Fitting a nanobody to the helices of tubulin-specific chaperone A

A helical surface poses an awkward chemical problem: its backbone hydrogen bonds are already satisfied, so a binder must grip side chains. On tubulin-specific chaperone A from Coemansia, those side chains mixed leucine, isoleucine and methionine with flexible, charged neighbors. A binder had to cover the greasy groups without stranding the polar ones.

Target sequence: MASKTAWSPEALKRSLKIKASAVKRLVKDKAVYMTELKEQQQRIENMRAQQGVHEADIRKQNEVLEETLQMIPHIERRIKDSTKDLENLLLTVKVELGSSQEFADAKAAIQEAKNALPEDTTAAEAEDDAATADVVA

Starting nanobody sequence: EVQLQESGGGLVQAGGSLRLSCAASGSISSVLLMGWYRQAPGKQREVVAVIISNGSTAYVDSVKGRFTISRDNAKNTVYLQMNSLKPEDTAVYYCNVYYRRGGVSSEWGKGTLVTVSS

Co-folded model of the target and the binder:
């Protein structure tokens, strides 16, 4: 007899909730990085307006800004991967759970992710397939 | 080196719209982000909108929902569509680019004046 915990409606609903929350958290993380980027630019401009600022201090802040920029593509890749994982689960459970609140919430999370990604991101993602080499320290 | 040229400023009544353009020329192969700043009389220059190379955007809260930054990669041009303009939007608007040349560098345009009358 198959275990109820392996694929029970309750277990599938919990999986939908977990995956939808993961998508929504990644979307929020990207928004935080974009806000930080704007705030970094403002801090650099404020520094330039002050007397006695050294160019080395500006260069250090520009490096911090670049570090924030480098995180954006990584967060976007995670949003895409997490969204695809959730979409696959939705297809699997559509017949059994398609009218559930958890299914509706997962669809909303997917729409939030689509709204958070730039329109040309899917084309850029296809071009970045060859740049997947991962280096573990 | 990167050179920036803004256009599209002018005088408009409150509630009106303007579209600013900024054409970039020179060595722009490593652009990190572009954006719009503004400086009102007696104030420091503030960031208005930013667009990064992948197309993601951010805005200062006072313009969200009214202003839209966009770019045309084929023309190396960024735009700022300004709708529902208010007198407090009156400022010189500057285009800006951050780009890599060894380290990270930035350049500003000369600015374009936007005046919003009440």
């Amino acid at each position: 007899m198959a275990s109820k915990t392996a694929w029970s409606p309750e277990a599938l609903k919990r999986s939908l909730k977990i995956k939808a929350s993961a998508v929504k958290r990644l979307v929020k993380d990207k928004a935080v990085y974009m806000t930080e980027l704007k705030e970094q630019q403002q801090r650099i401009e404020n520094m330039r307006a002050q007397q006695g600022v050294h160019e080395a201090d500006i260069r250090k802040q520009n490096e911090v800004l670049e570090e924030t920029l480098q995180m954006i593509p990584h967060i976007e890749r995670r949003i895409k991967d997490s969204t695809k994982d959730l979409e696959n689960l939705l297809l699997t459970v559509k017949v059994e759970l398609g009218s559930s609140q958890e299914f509706a919430d997962a669809k909303a999370a997917i729409q939030e992710a689509k709204n958070a990604l730039p329109e040309d991101t899917t084309a850029a993602e296809a071009e970045d397939d060859a740049a997947t080499a991962d280096v573990v320290a | 080196e990167v050179q920036l040229q803004e256009s599209g400023g002018g005088l408009v009544q409150a509630g009106g719209s303007l579209r600013l353009s900024c054409a970039a020329s020179g060595s722009i192969s490593s652009v990190l982000l572009m954006g719009w700043y503004r400086q009102a009389p007696g104030k420091q220059r503030e960031v208005v909108a930013v667009i990064i190379s992948n197309g993601s955007t951010a805005y200062v809260d006072s313009v969200k929902g009214r202003f839209t930054i966009s770019r045309d990669n084929a023309k190396n041009t960024v735009y700022l569509q300004m709708n529902s303009l208010k007198p407090e939007d009156t400022a010189v608007y500057y285009c800006n680019v951050y780009y890599r040349r060894g380290g990270v560098s930035s350049e500003w345009g000369k600015g374009t004046l936007v005046t919003v009358s009440s």

Numbering ran sequentially along each chain, without an antibody scheme. All structures and binding changes came from computational predictions of the interface, and none was measured.

Initially, the nanobody's Leu32 and Leu33 in CDR1 and Ile52 in CDR2 gathered around the target's Leu69. Its framework met the target's Gln41, Gln42 and Glu45, while CDR3 reached Asn62, Leu65 and Glu66. Each variant was built from, and compared with, the incumbent, the best design so far.

When the binder was mutated by A58Q and Y99I, it was predicted to bind much less strongly. Ala58 in CDR2 had rested against the target's Met34, while Tyr99 in CDR3 had no steady partner. The variant could not be placed reliably. A long polar glutamine may have suited methionine poorly, or the tyrosine may have supported its own loop.

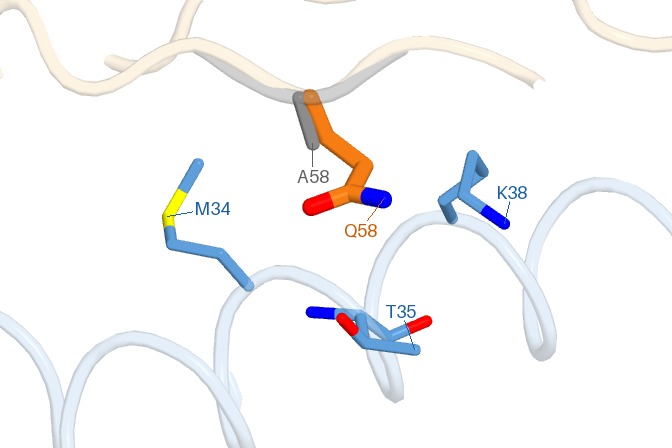
A58Q is overlaid on the earlier pose near Met34, Thr35 and Lys38, with the old side chain gray, the new one orange and target residues blue. The close-ups each come from a single predicted structure, whose polar contacts are dashed; a bond that most other predictions lack is treated as absent in the text.

With Y98W and R100F, both in CDR3, the binder was expected to bind far less tightly. Tyr98 had lain against the target's Leu65, and Arg100 had formed a salt bridge with its Glu66. No dependable pose emerged. Phenylalanine could not replace that charge pairing, and tryptophan may have been too bulky.

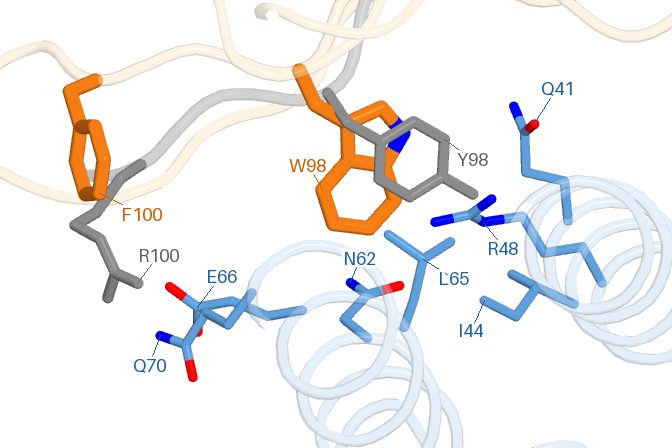
Y98W and R100F are overlaid on the earlier pose near the target's Leu65 and Glu66.

The A58V, S105Y variant was predicted to bind better and became the incumbent. In a shifted pose, Val58 kept the target's Met34 and also reached Lys38, plausibly because its extra methyl groups met the lysine's hydrocarbon stem. In CDR3, Ser105 had lacked a steady contact, and Tyr105 only grazed the target's Asn62. Valine offered the clearer explanation, but the mutations were not separated.

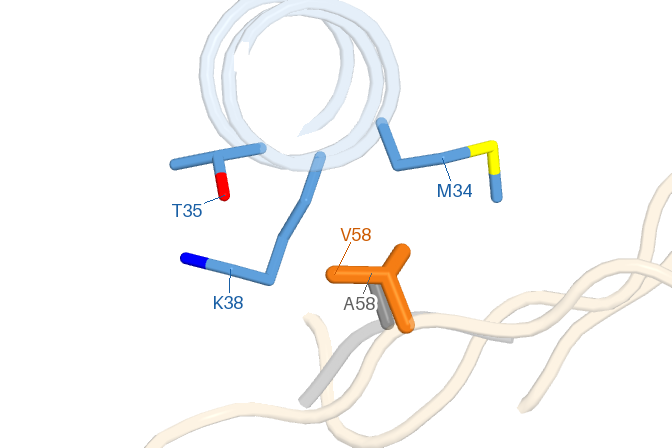
A58V is shown with the target's Met34, Thr35 and Lys38.

Mutated by N54G and V58A, this new incumbent was predicted to bind much less strongly. Asn54 in CDR2 had hydrogen-bonded to the target's Glu76 and touched Pro118; glycine, lacking a side chain, merely brushed Arg48. The binder moved, and Ala58 met the target's Leu69 and Gln70 instead of Met34 and Lys38. The binder's Leu33, Arg45 and Val47 also lost contacts, suggesting that these CDR2 positions helped register the whole interface.

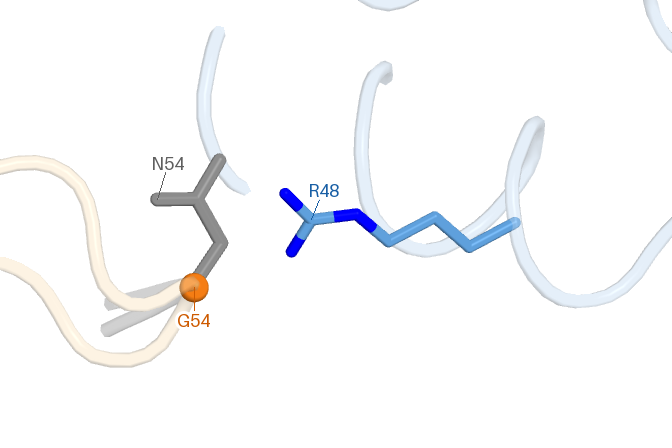
N54G is shown near the target's Arg48, with the old binder overlaid on the new pose.

With N54T and V58S, binding was expected to be far weaker. The geometry was too uncertain to assign contacts. Threonine could in principle still donate a hydrogen bond to the target's Glu76, whereas serine removed the nonpolar surface that valine had offered Met34 and Lys38.

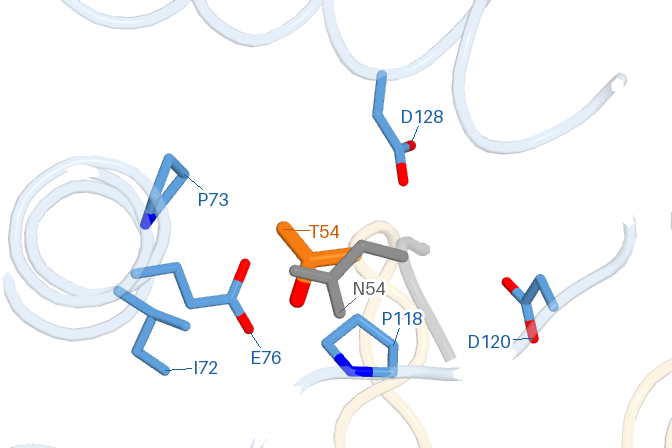
N54T is overlaid on the earlier pose near the target's Pro73, Glu76 and Pro118.

The L33V, S106Q variant probably bound much worse, by the calculation. Leu33 had fitted against the target's Leu37 and Gln41, and Ser106 in CDR3 had hydrogen-bonded to its Arg48. No trustworthy arrangement remained. Valine may have been too short for the first task, or glutamine too long for the second.

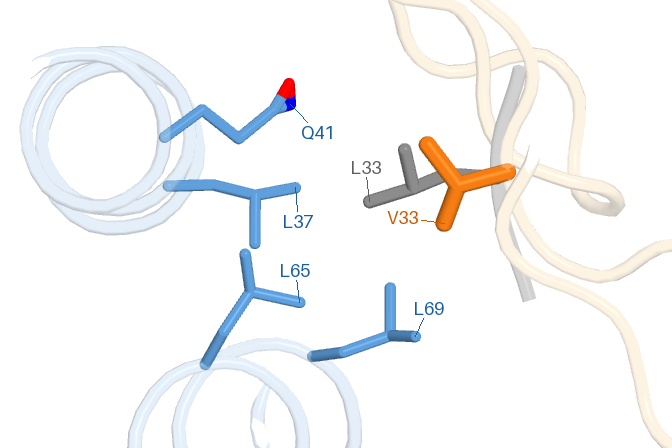
L33V is overlaid on the earlier pose among the target's Leu37, Gln41, Leu65 and Leu69.

When L33V was paired with S53R, the binder was predicted to bind much less strongly, again without a credible pose. Ser53 in CDR2 had made no steady target contact. The shared loss of Leu33 cast suspicion on the shorter valine, although the large, charged arginine could have done its own harm.

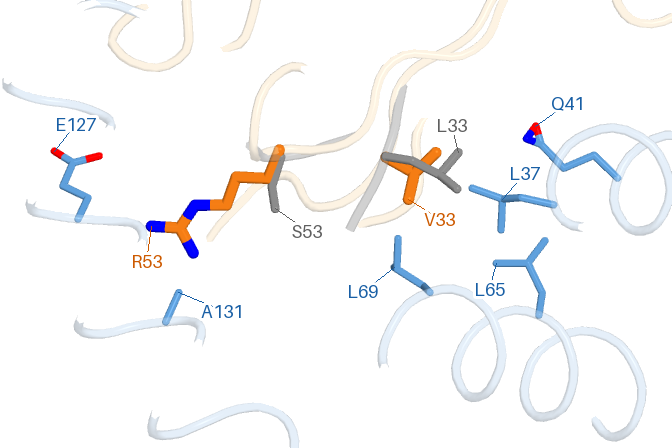
S53R and L33V are overlaid on the earlier pose with the target's Leu37, Gln41, Glu127 and Ala131.

With L32N and N54K, the binder was expected to bind far less tightly. Leu32 had covered the target's Glu66 and Leu69, and Asn54 had engaged Glu76 and Pro118. Neither replacement found a steady partner, even though lysine might have paired with glutamate. As the pose shifted, the binder's Ile52 left the target's Met34, and its Val104 lost its holds on Asn62 and Glu66.

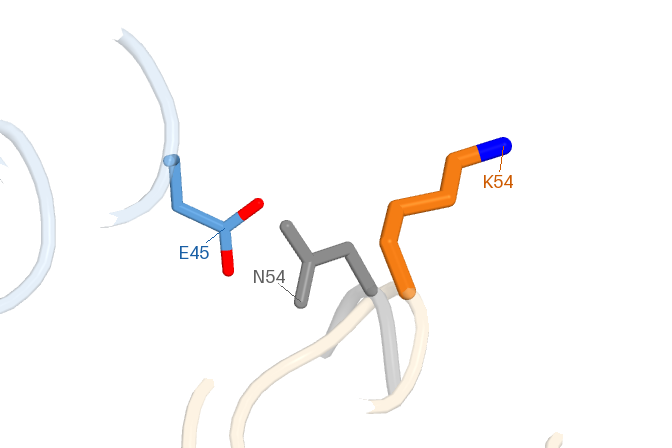
N54K is shown near the target's Glu45, with the old binder overlaid on the new pose.

The L33S, V58F variant was computed to bind much worse, and its placement was unresolved. Serine probably could not cover the target's Leu37 and Gln41 as leucine had. Phenylalanine kept position 58 nonpolar, but its ring may have crowded the target's Met34 and Lys38.

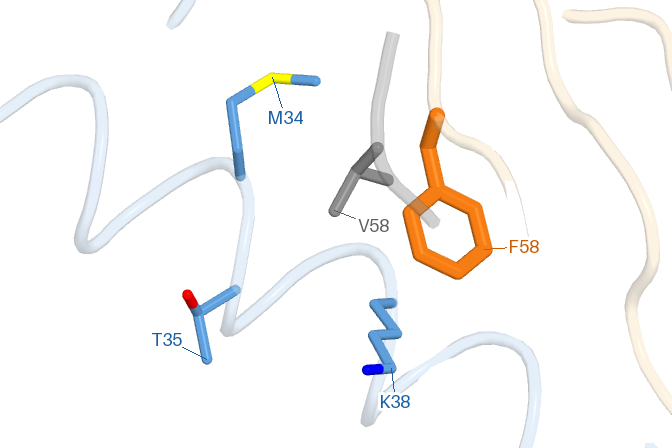
V58F is shown with the target's Met34, Thr35 and Lys38.

Mutated by V58K and Y98Q, the binder was predicted to bind far less strongly. No reliable complex was obtained. Lysine would have put a positive charge beside the target's Lys38, while glutamine gave up the ring that had lain on its Asn62 and Leu65. Either could have been responsible.

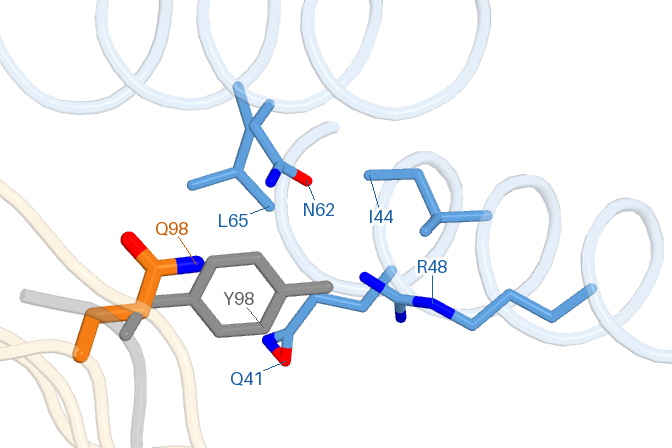
Y98Q is overlaid on the earlier pose near the target's Gln41, Asn62 and Leu65.

With I52L and G55I, both in CDR2, binding was expected to be much looser. In an adjusted pose, Leu52 retained isoleucine's contacts with the target's Met34, Leu69 and Ile72 and added Leu37. Ile55 pressed against the target's Pro118, which glycine had only skimmed. These contacts did not explain the loss; perhaps the loop needed glycine's backbone freedom.

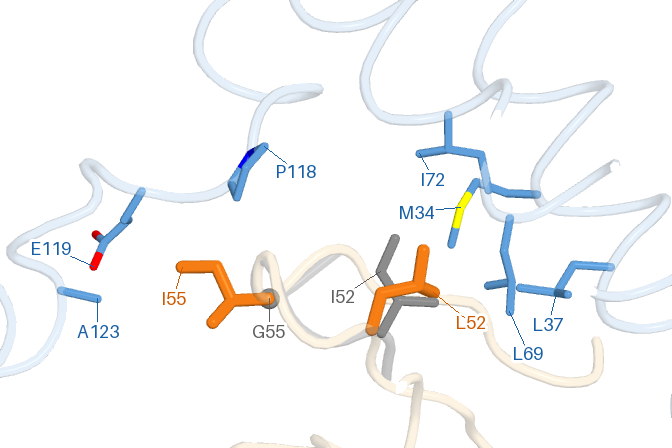
I52L and G55I are shown with the target's Met34, Leu37, Leu69, Ile72 and Pro118.

The L33Q, S56H variant was predicted to bind far worse and yielded no convincing pose. Ser56 in CDR2 had touched the target's Met34 while hydrogen-bonding to both Lys30 and Glu76, a compact arrangement that histidine might not reproduce. Glutamine at 33 also replaced a nonpolar partner of the target's Leu37 with a polar one.

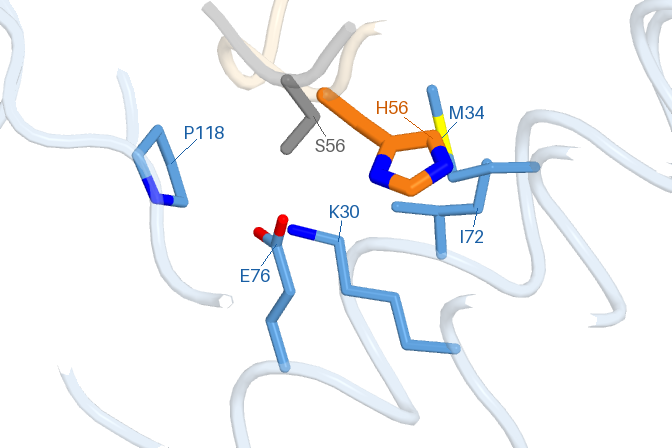
S56H is overlaid on the earlier pose near the target's Lys30, Met34 and Glu76.

When mutated by V58Q and V104I, the binder was predicted to bind much less strongly. It sat differently altogether. Gln58 left the target's Met34 and Lys38 to touch Pro73 and hydrogen-bond to the backbone of Gln70. In CDR3, Val104 had lain on the target's Asn62 and Glu66, with backbone hydrogen bonds to Asn62 and Glu63; Ile104 instead met Leu37, Gln41 and Leu65. The new contacts apparently did not repay the old.

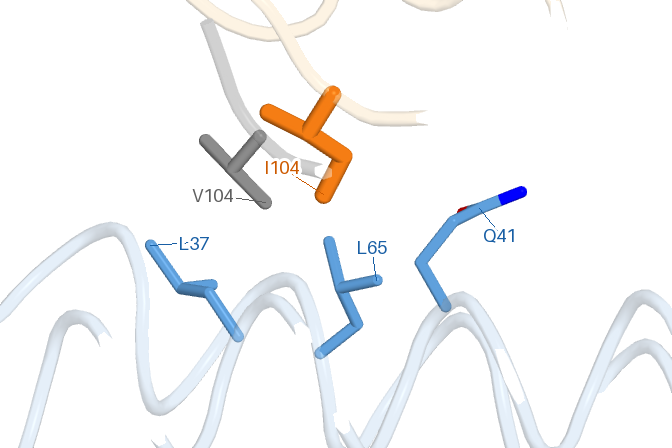
V104I is shown with the target's Leu37, Gln41 and Leu65, with the old binder overlaid on the new pose.

With L33Y and V50T, the binder was expected to bind far less tightly. Leu33 and the CDR2 residue Val50 had both abutted the target's Gln41. In a different docking arrangement, Tyr33 met the target's Leu69 and Pro73, and Thr50 hydrogen-bonded to Gln70 and His74. Added bulk or polarity around Gln41 may have disfavored the original fit.

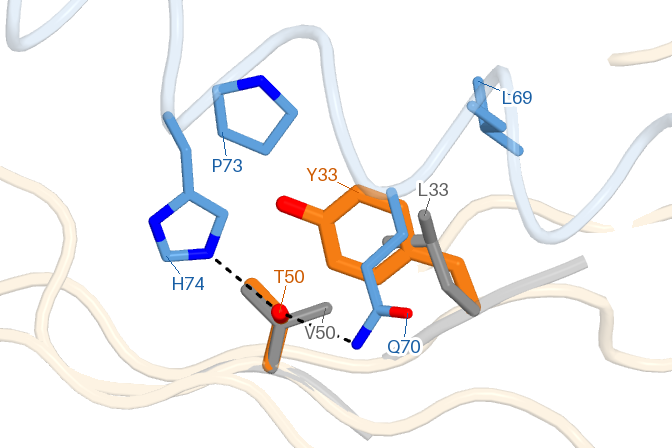
L33Y and V50T are shown with the target's Leu69, Gln70, Pro73 and His74, with the old binder overlaid on the new pose.

The S53I, N54T variant was predicted to bind better and replaced the incumbent. As the pose shifted, Thr54 preserved the hydrogen bond to the target's Glu76 and lay against Pro73 and Glu76 rather than Pro118. Its hydroxyl and methyl groups seemed suited to this mixed patch. Ile53, like serine, had no steady target contact, so any contribution was probably indirect. N54T had fared badly alongside V58S, suggesting either that Ser58 was harmful or that threonine needed Ile53.

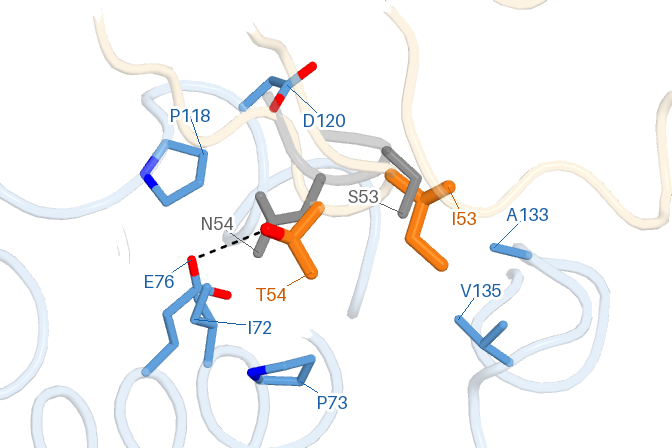
N54T and S53I are shown with the target's Ile72, Pro73, Glu76 and Pro118.

Mutated by Y59D and Y105E, that design was predicted to bind less strongly. Position 59 in CDR2 only grazed the target's Lys38, before and after. Tyr105 had by now settled against the target's Arg59, but glutamate formed no salt bridge there and merely brushed Asn62. The binder's Arg100 lost its salt bridge to the target's Glu63, and its Leu32 and Val47 lost contact with Glu66 and Lys38, respectively. Opposite charge apparently did not substitute for aromatic packing.

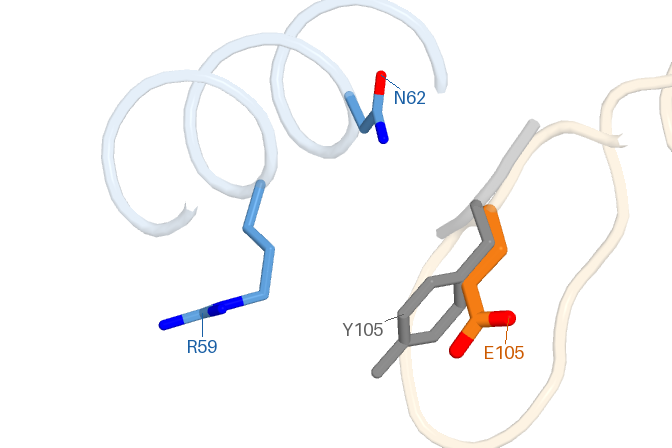
Y105E is shown with the target's Arg59 and Asn62.

The best design therefore carried S53I, N54T, A58V and S105Y. It had a confidently modelled interface and was predicted to bind much more strongly than the starting nanobody.

Final nanobody sequence: EVQLQESGGGLVQAGGSLRLSCAASGSISSVLLMGWYRQAPGKQREVVAVIIITGSTVYVDSVKGRFTISRDNAKNTVYLQMNSLKPEDTAVYYCNVYYRRGGVYSEWGKGTLVTVSS

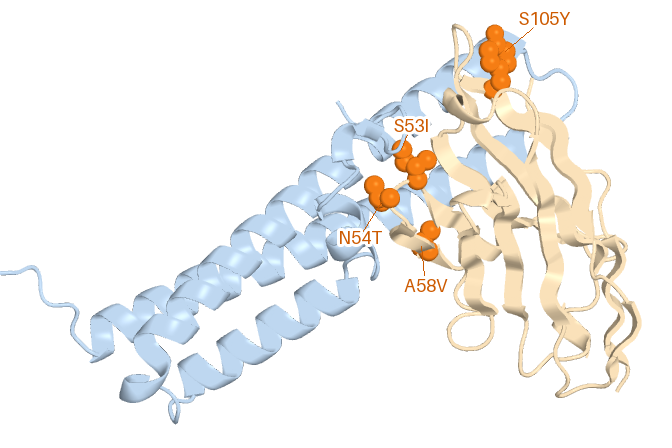
The final complex is shown with the target pale blue, the binder pale orange and the side chains that differ from the start as orange spheres.

Because the mutations came in pairs, individual preferences remained inferences. The predictions favored an aliphatic center: binder Leu32, Leu33, Val50 and Ile52 over the target's Met34, Leu37, Gln41, Leu69 and Ile72, with a compact Val58 against Met34 and Lys38. Beside it, they favored small hydrogen-bonding side chains, Thr54 and Ser56, facing the target's Glu76 and Lys30. The binder's Tyr37, Arg45 and Val47 held the target's Gln41, Gln42 and Glu45. In CDR3, the favored arrangement placed Tyr98 on the target's Leu65, Tyr105 on Arg59, the Val104 backbone against Asn62 and Glu63, and a positive Arg100 between Glu63 and Glu66.

The predictions argued against replacing the binder's Leu33 or Gly55, putting polar or bulky groups at position 58, removing the short hydrogen-bonding side chain at 54, or adding charges merely because an opposite charge lay nearby.